The target is an ArsR family transcriptional regulator from unclassified Candidatus Bathyarchaeota, or possibly one domain of it: MRTPLHTAIVELLAKNPSGLTDVEIYEKLKEQYEELSFNQLMKILLKLEINGIVRVTRYQKDTLKVELLTE

The starting binder is an antibody Fv: VH: EVQLVQSGAEVKKPGESLKISCKGSGYTFTRYWLGWVRQMPGKGLEWMGIIYHRHSYIRYSPSFQGQVTISADKSITTAYLQWSSLKASDTAMYYCARAVSRESLAEFGLWGQGTLVTVSS VL: DIVMTQTPLSSPVTLGQPASISCRSSQSLEFEGEDDGPSWLQQRPGQPPRLLIYEGSNRASGVPDRFSGSGAGTDFTLKISRVEAEDVGVYYCMQDDHDPATFGGGTKVEIK

A model of the two together, with the target as the first chain:
């Protein structure tokens, strides 16, 4: 049984405390979740942000930076 | 009342620039995806792109990348669709639409009335 | 890009009778066993589109229960249990599970 995607994202961000871009998260997760689309990732990241699990900021004009919240 | 109100119809000539608007009211503008949809006369719906205002994050359909500019002014809760040089083939109805929920990306639950753009010599 | 293929292109229906509209995606819309199906839109003549169904089967606010969405994977259906005169228009399926989001070609429902 594969780890739920929201858990895998949190674990990945915990290992990268300075944060990762949305593209970096996608590329790393694609290795285990080959069927994952970028839209599916964005839906989950928004849910995590809404629930206060991650902080999302604009990194560059076309990418987002995602950091796990420790608060 | 939750609504999207679009700017009025436009009659333009090829080569002219144009910026049409979509004002959201009655909801938290920055918490929802907002998209633009084209409908050419007698044709179906075409997804052009979306914007998430909180982060100024924009995604375009490949068919429209480089052809239009999506933007917004959060201070007046208004989104924009802009052409630098119109073509006759840009003649269409243009809708703005908001995602049905904060967790939804492009499942559009709230629609503007449409802006008819006519481009003719 | 995901192609959303709708059938039929036109569906003439007798008032009070059911209508069924099919939408097929070129790739599965399922993710992690979730029912992440398409949305369905109605466009009455001369009006903007209106959301009927989202995430495959969830009725949007204010939509009568005669509208229902079903299906999984690549095959999806919108049903109207008893067609009323106000149901005339064009119906579109749409997916946003893959980038870019895409619409089906539309199905015109008309009264015969």
């Amino acid at each position: 049984m594969r780890t739920p995607l929201h858990t895998a994202i949190v674990e990945l961000l915990a290992k990268n405390p300075s944060g990762l871009t949305d593209v970096e998260i996608y590329e790393k997760l694609k290795e285990q979740y080959e069927e994952l689309s970028f839209n599916q990732l964005m839906k989950i990241l928004l849910k995590l942000e809404i629930n206060g699990i991650v902080r999302v900021t604009r990194y560059q004009k076309d990418t987002l930076k995602v950091e796990l919240l420790t608060e | 009342e939750v609504q999207l109100v679009q700017s009025g119809a436009e009659v333009k000539k090829p080569g002219e620039s144009l910026k049409i608007s979509c004002k959201g009211s009655g909801y938290t503008f920055t918490r929802y995806w907002l998209g633009w949809v084209r409908q050419m006369p007698g044709k179906g719906l075409e997804w052009m792109g979306i914007i998430y205002h909180r982060h100024s994050y924009i995604r375009y359909s490949p068919s429209f990348q480089g052809q239009v500019t999506i933007s917004a002014d959060k201070s007046i809760t208004t989104a924009y669709l802009q052409w630098s040089s119109l073509k006759a083939s840009d003649t269409a109805m243009y809708y703005c639409a908001r995602a049905v929920s904060r967790e939804s990306l492009a499942e559009f639950g709230l629609w503007g009335q449409g802006t008819l753009v006519t481009v003719s010599s | 890009d995901i192609v959303m293929t709708q059938t039929p292109l036109s569906s003439p229906v007798t008032l009070g009778q059911p209508a069924s509209i099919s939408c097929r995606s070129s790739q599965s819309l399922e993710f992690e066993g979730e029912d992440d199906g398409p949305s369905w839109l109605q466009q009455r003549p001369g009006q903007p589109p209106r959301l009927l169904i989202y995430e495959g089967s969830n009725r949007a606010s204010g939509v009568p229960d005669r509208f229902s969405g079903s299906g999984a994977g690549t095959d999806f259906t919108l049903k109207i249990s008893r067609v009323e005169a106000e149901d005339v228009g064009v119906y579109y399926c749409m997916q946003d599970d893959h980038d870019p989001a895409t619409f089906g070609g539309g199905t015109k429902v008309e009264i015969k």

The site centres on a target helix running from F38 to I50, with neighbouring loops and strands. At the start, VH covers M42 and L46 and reaches E49, while VL lies against L5 and the stretch around S37 and forms salt bridges with K43. Binder residues always carry VH or VL, unprefixed residues belong to the target, and numbering runs sequentially along each chain. All structures and binding outcomes here come from computation rather than measurement. Each variant is made from the template, the best design so far.

What happens with VH R102F+L105S? Predicted binding is weaker, and the template stays. VH R102 only grazes I50, whereas VH L105 rests against N39, M42 and K43. The variant cannot be placed reliably, so its contacts are unknown. Serine may be too small and polar to stand in for leucine, but either replacement could be responsible.

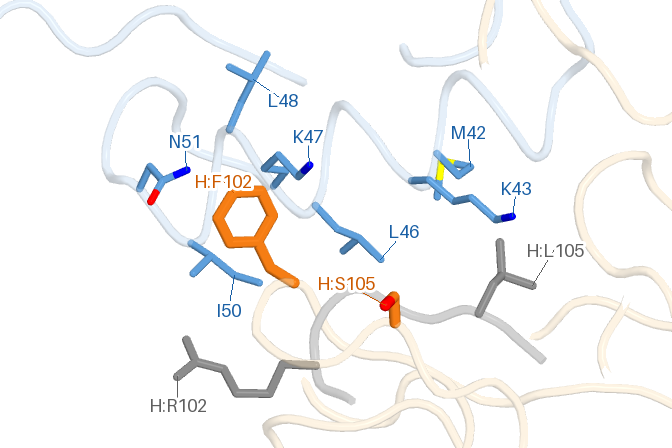
VH R102F+L105S is laid onto the template's pose near M42, K43 and I50, with old side chains gray, new ones orange and target residues blue. The close-ups each come from a single predicted structure, whose polar contacts are dashed; only those that persist from model to model count as bonds in the text.

How does VL E30G fare? It strengthens predicted binding and enters the template. The glutamate has no lasting contact with the target. The glycine brushes Q40, and nearby VL E32 gains a salt bridge with R2. Removing the side chain may let this loop settle more comfortably against the target.

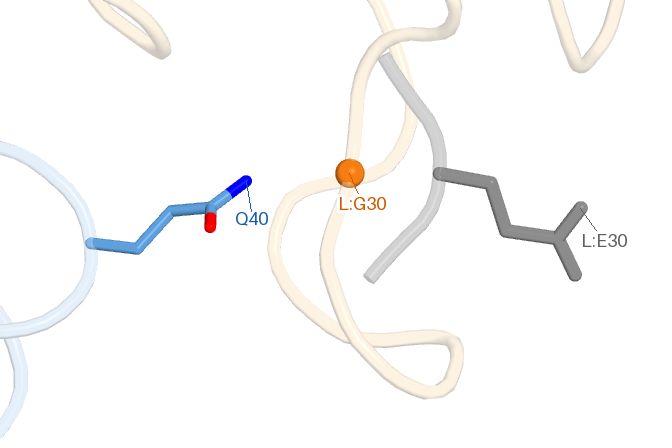
VL E30G is shown beside target Q40.

What does VH E103W do? Predicted binding weakens, so the glutamate stays. In the template it lies against K47, while the tryptophan variant yields no trustworthy pose. A negative charge near that lysine may be useful, or the large ring may be hard to accommodate.

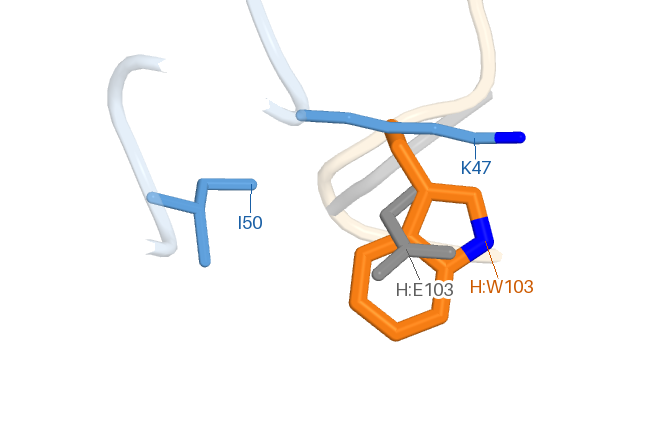
VH E103W appears with target K47 and I50.

And if both chains change, with VH W33L + VL E34M? Predicted binding is stronger, and both replacements carry forward. Leucine at VH 33 touches L46, as tryptophan does. At VL 34, a salt bridge with K47 gives way to methionine packing against Q40, K43 and I44, and VH E103 also gains contact with I50. A flexible nonpolar chain along the helix may be worth more than the charge pair, although neither replacement is tested alone.

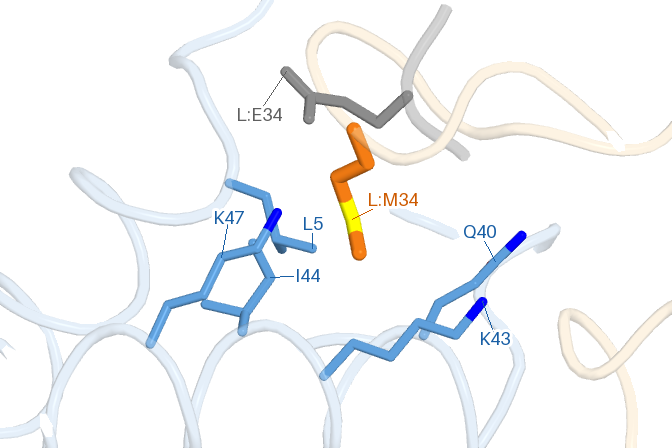
VL E34M is drawn among target Q40, K43, I44 and K47.

Where does VH R54E+L105S lead? To far weaker predicted binding, and the template is kept. VH R54 forms a salt bridge with E49, so glutamate there would probably face a like charge. Serine would also remove much of the surface that VH L105 presents to N39, M42 and K43. Both explanations are inferences, since the variant has no dependable pose.

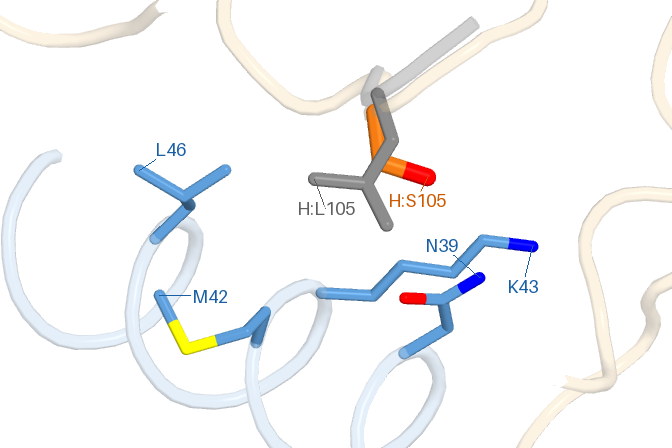
VH L105S is shown with target N39, M42, K43 and L46.

What about VH R59Q+L105M? This pair is predicted to bind more weakly and is dropped. VH R59 leans on F38 and hydrogen-bonds to N39, whereas glutamine holds no steady contact. Methionine at VH 105 keeps K43 but exchanges N39 and M42 for L46 and K47. The binder shifts, taking VH L33 off L46 and VH E103 off K47 and I50. The original pair may help hold the antibody in register along the helix.

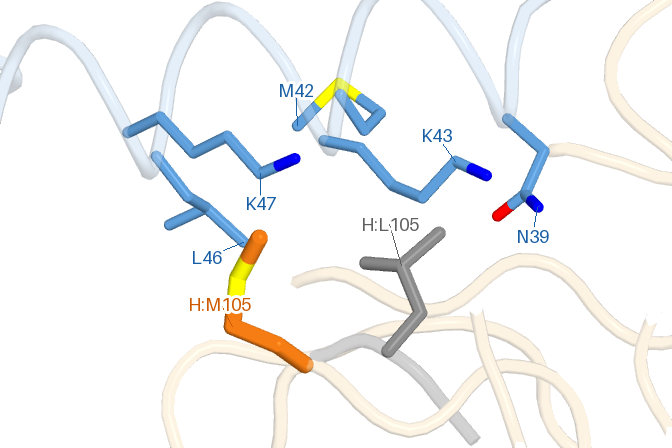
VH L105M appears alongside target N39, M42, K43, L46 and K47.

How does the design respond to VH R102Q + VL M34Y? Predicted binding is about the same, and the template stands. Glutamine at VH 102 meets I50, as the arginine now does. Tyrosine at VL 34 keeps I44 and trades Q40 and K43 for a hydrogen bond to H6. The gains and losses may simply balance.

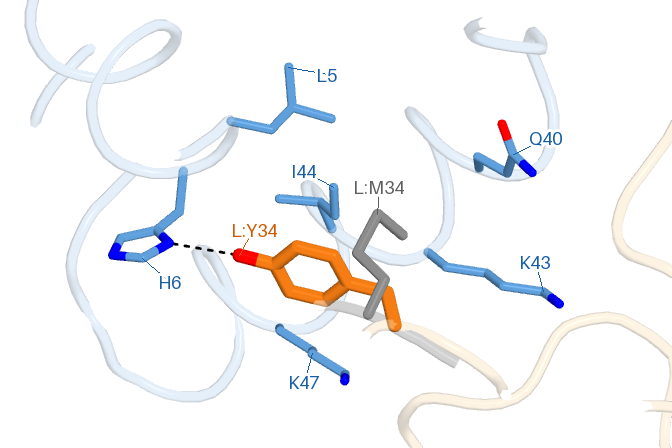
VL M34Y is drawn with target H6, Q40, K43 and I44.

What would you expect from VH H55K + VL P38L? Predicted binding comes out stronger, and this variant becomes the template. Histidine at VH 55 hydrogen-bonds to E49 and touches V56 and L64. Lysine gives up L64 but makes a salt bridge with E49 and hydrogen-bonds to the backbone of V56 while still resting against it. VL 38 has no stable target contact either way, and VL D97 loses a hydrogen bond to Q40. A long, positive side chain beside E49 is the likelier explanation, though an indirect effect of replacing the proline remains possible.

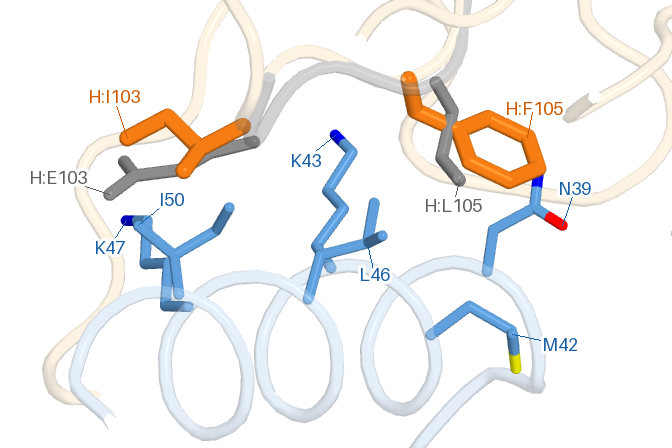
VH E103I+L105F is shown with target N39, M42, K43, K47 and I50.

That account of VH H55K + VL P38L comes one step out of turn, because another variant precedes it, made from the template that still has VH H55 and VL P38. What does VH E103I+L105F do there? It weakens predicted binding and is not kept. Isoleucine preserves the contacts with K47 and I50, but phenylalanine holds only N39 and K43, losing M42, and VL H98 stops resting on S37. The rigid ring may fit less well than leucine, and the lost charge may also matter.

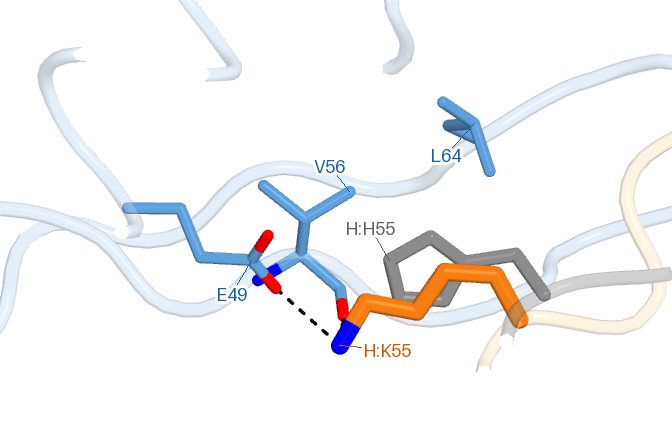
VH H55K is shown with target E49, V56 and L64.

Starting from the template with VH H55K + VL P38L, what does VH K55R bring? Essentially no change in predicted binding, so lysine remains. Arginine keeps the E49 salt bridge and the interactions with V56, and adds contact with L64. The shared positive charge and hydrogen bonding seem to matter more than the extra surface.

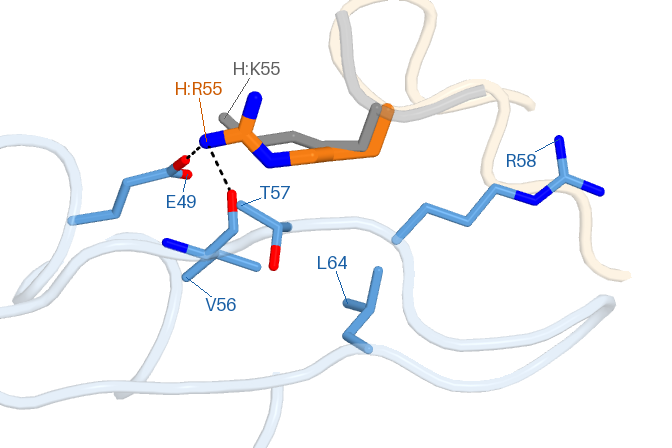
VH K55R appears with target E49, V56 and L64.

What follows from VL G30E? Predicted binding is weaker, and glycine is retained. In this template the glycine backbone hydrogen-bonds to Q40. Glutamate only skims that residue, and VL D97 loses its packing there too. This reversal supports the earlier inference that the loop approaches Q40 more easily without a side chain at VL 30.

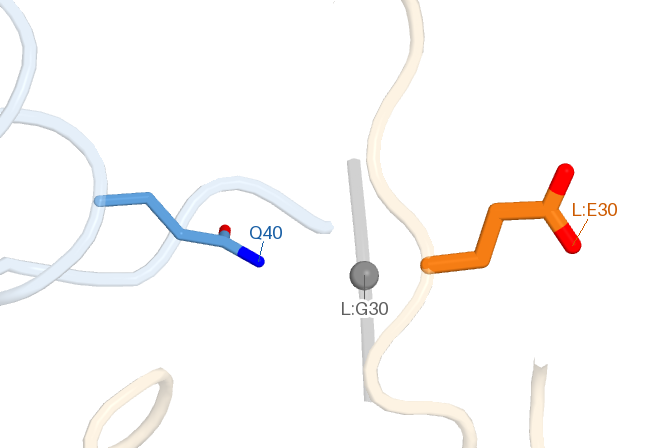
VL G30E is drawn next to target Q40.

How about VL D97E+H98Y? The variant has weaker predicted binding and is set aside. Both positions keep their backbone hydrogen bonds, to S37 and N39 respectively. Glutamate adds a hydrogen bond to Q40, and tyrosine adds packing on S37. However, the salt bridge from VL 97 to K43 disappears, as does the bond from VL G30 to Q40. The longer acid may carry its charge away from where it is most useful.

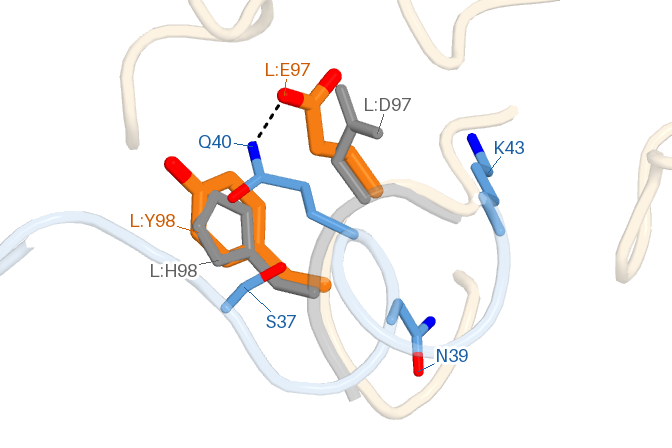
VL D97E+H98Y is shown with target S37, N39, Q40 and K43.

And VL H98Y+D99N? Predicted binding holds level, and neither replacement is adopted. Tyrosine again touches S37 and keeps the backbone bond to N39, VL 99 remains at the fringe of N39, and VH Y57 gains contact with T63. Since tyrosine is tolerated here, VL D97E looks the likelier cause of the previous loss.

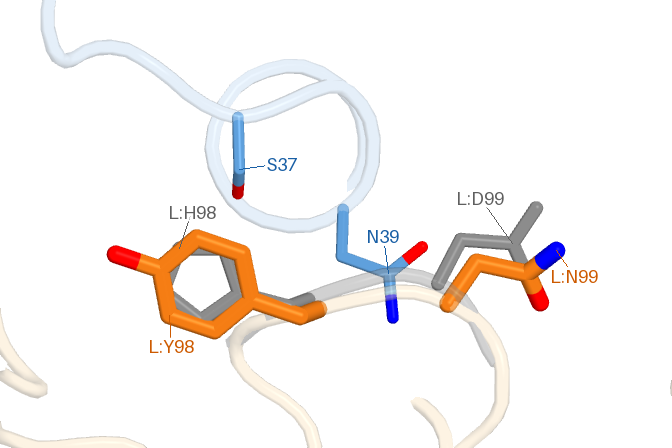
VL H98Y+D99N appears beside target S37 and N39.

What comes of VH E103F + VL G30Y? Weaker predicted binding, which leaves the template as it is. Phenylalanine meets K47 and I50 just as glutamate does, but without the charge. Tyrosine at VL 30 loses the backbone hydrogen bond and scarcely reaches Q40. Either could contribute, since single replacements at each position also weaken predicted binding.

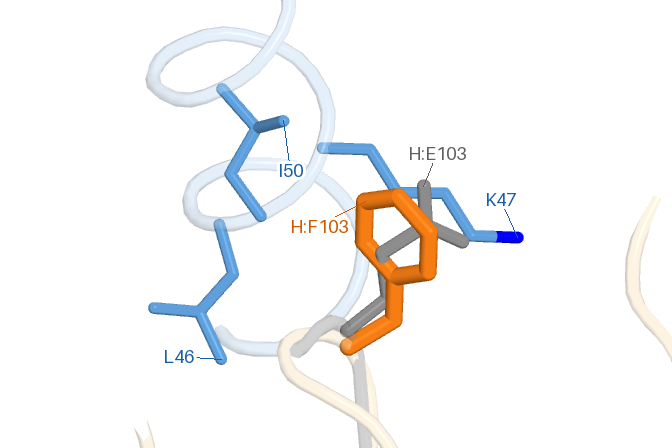
VH E103F is drawn with target L46, K47 and I50.

What is the effect of VL D99E? Predicted binding is much the same, and aspartate stays. Either acid makes only glancing contact with N39, which may explain the tolerance. VH R59 loses contact with F38 at no evident cost.

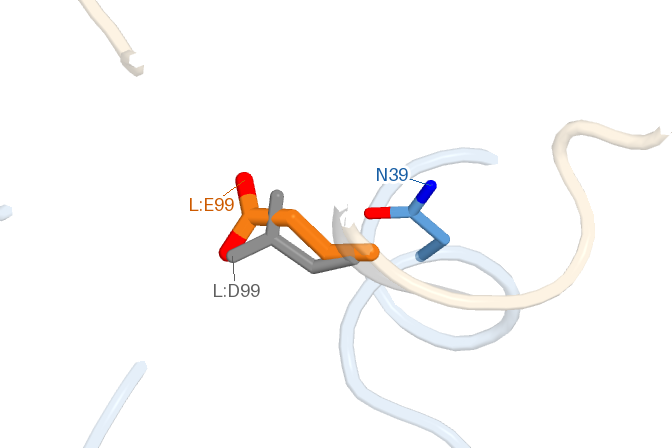
VL D99E is shown near target N39.

The best design overall carries VH W33L+H55K and VL E30G+E34M+P38L: VH: EVQLVQSGAEVKKPGESLKISCKGSGYTFTRYLLGWVRQMPGKGLEWMGIIYHRKSYIRYSPSFQGQVTISADKSITTAYLQWSSLKASDTAMYYCARAVSRESLAEFGLWGQGTLVTVSS VL: DIVMTQTPLSSPVTLGQPASISCRSSQSLGFEGMDDGLSWLQQRPGQPPRLLIYEGSNRASGVPDRFSGSGAGTDFTLKISRVEAEDVGVYYCMQDDHDPATFGGGTKVEIK

Its predicted binding is far stronger than that of the starting design, and its interface is modelled with moderate confidence.

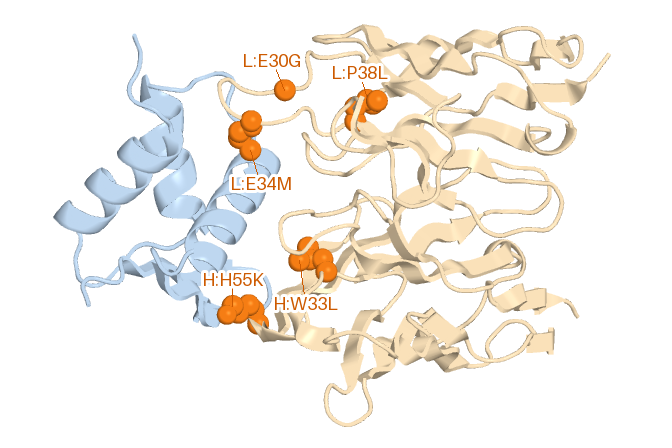
The whole final complex shows the target in pale blue, the binder in pale orange and side chains that differ from the start as orange spheres.

So what does this target want from a binder? Along the central helix, the predictions favor leucine at VH 105 against N39, M42 and K43, glutamate at VH 103 beside K47 and I50, and an uncharged packing residue such as methionine at VL 34. They favor complementary charges as well: lysine or arginine at VH 55 for E49, and aspartate at VL 97 for K43. At VL 30 they favor glycine, whose backbone reaches Q40. VH Y52, VH Y57 and VL F31 supply aromatic packing, and VL E32 and VL D96 pair with R2 and K43, though none of these is varied.

The predictions argue against bulky hydrophobic residues at VH 103 and against glutamate or tyrosine at VL 30. Less certainly, because the evidence comes from paired replacements, they also discourage an acid at VH 54, glutamine at VH 59, a longer acid at VL 97, and serine, methionine or phenylalanine at VH 105.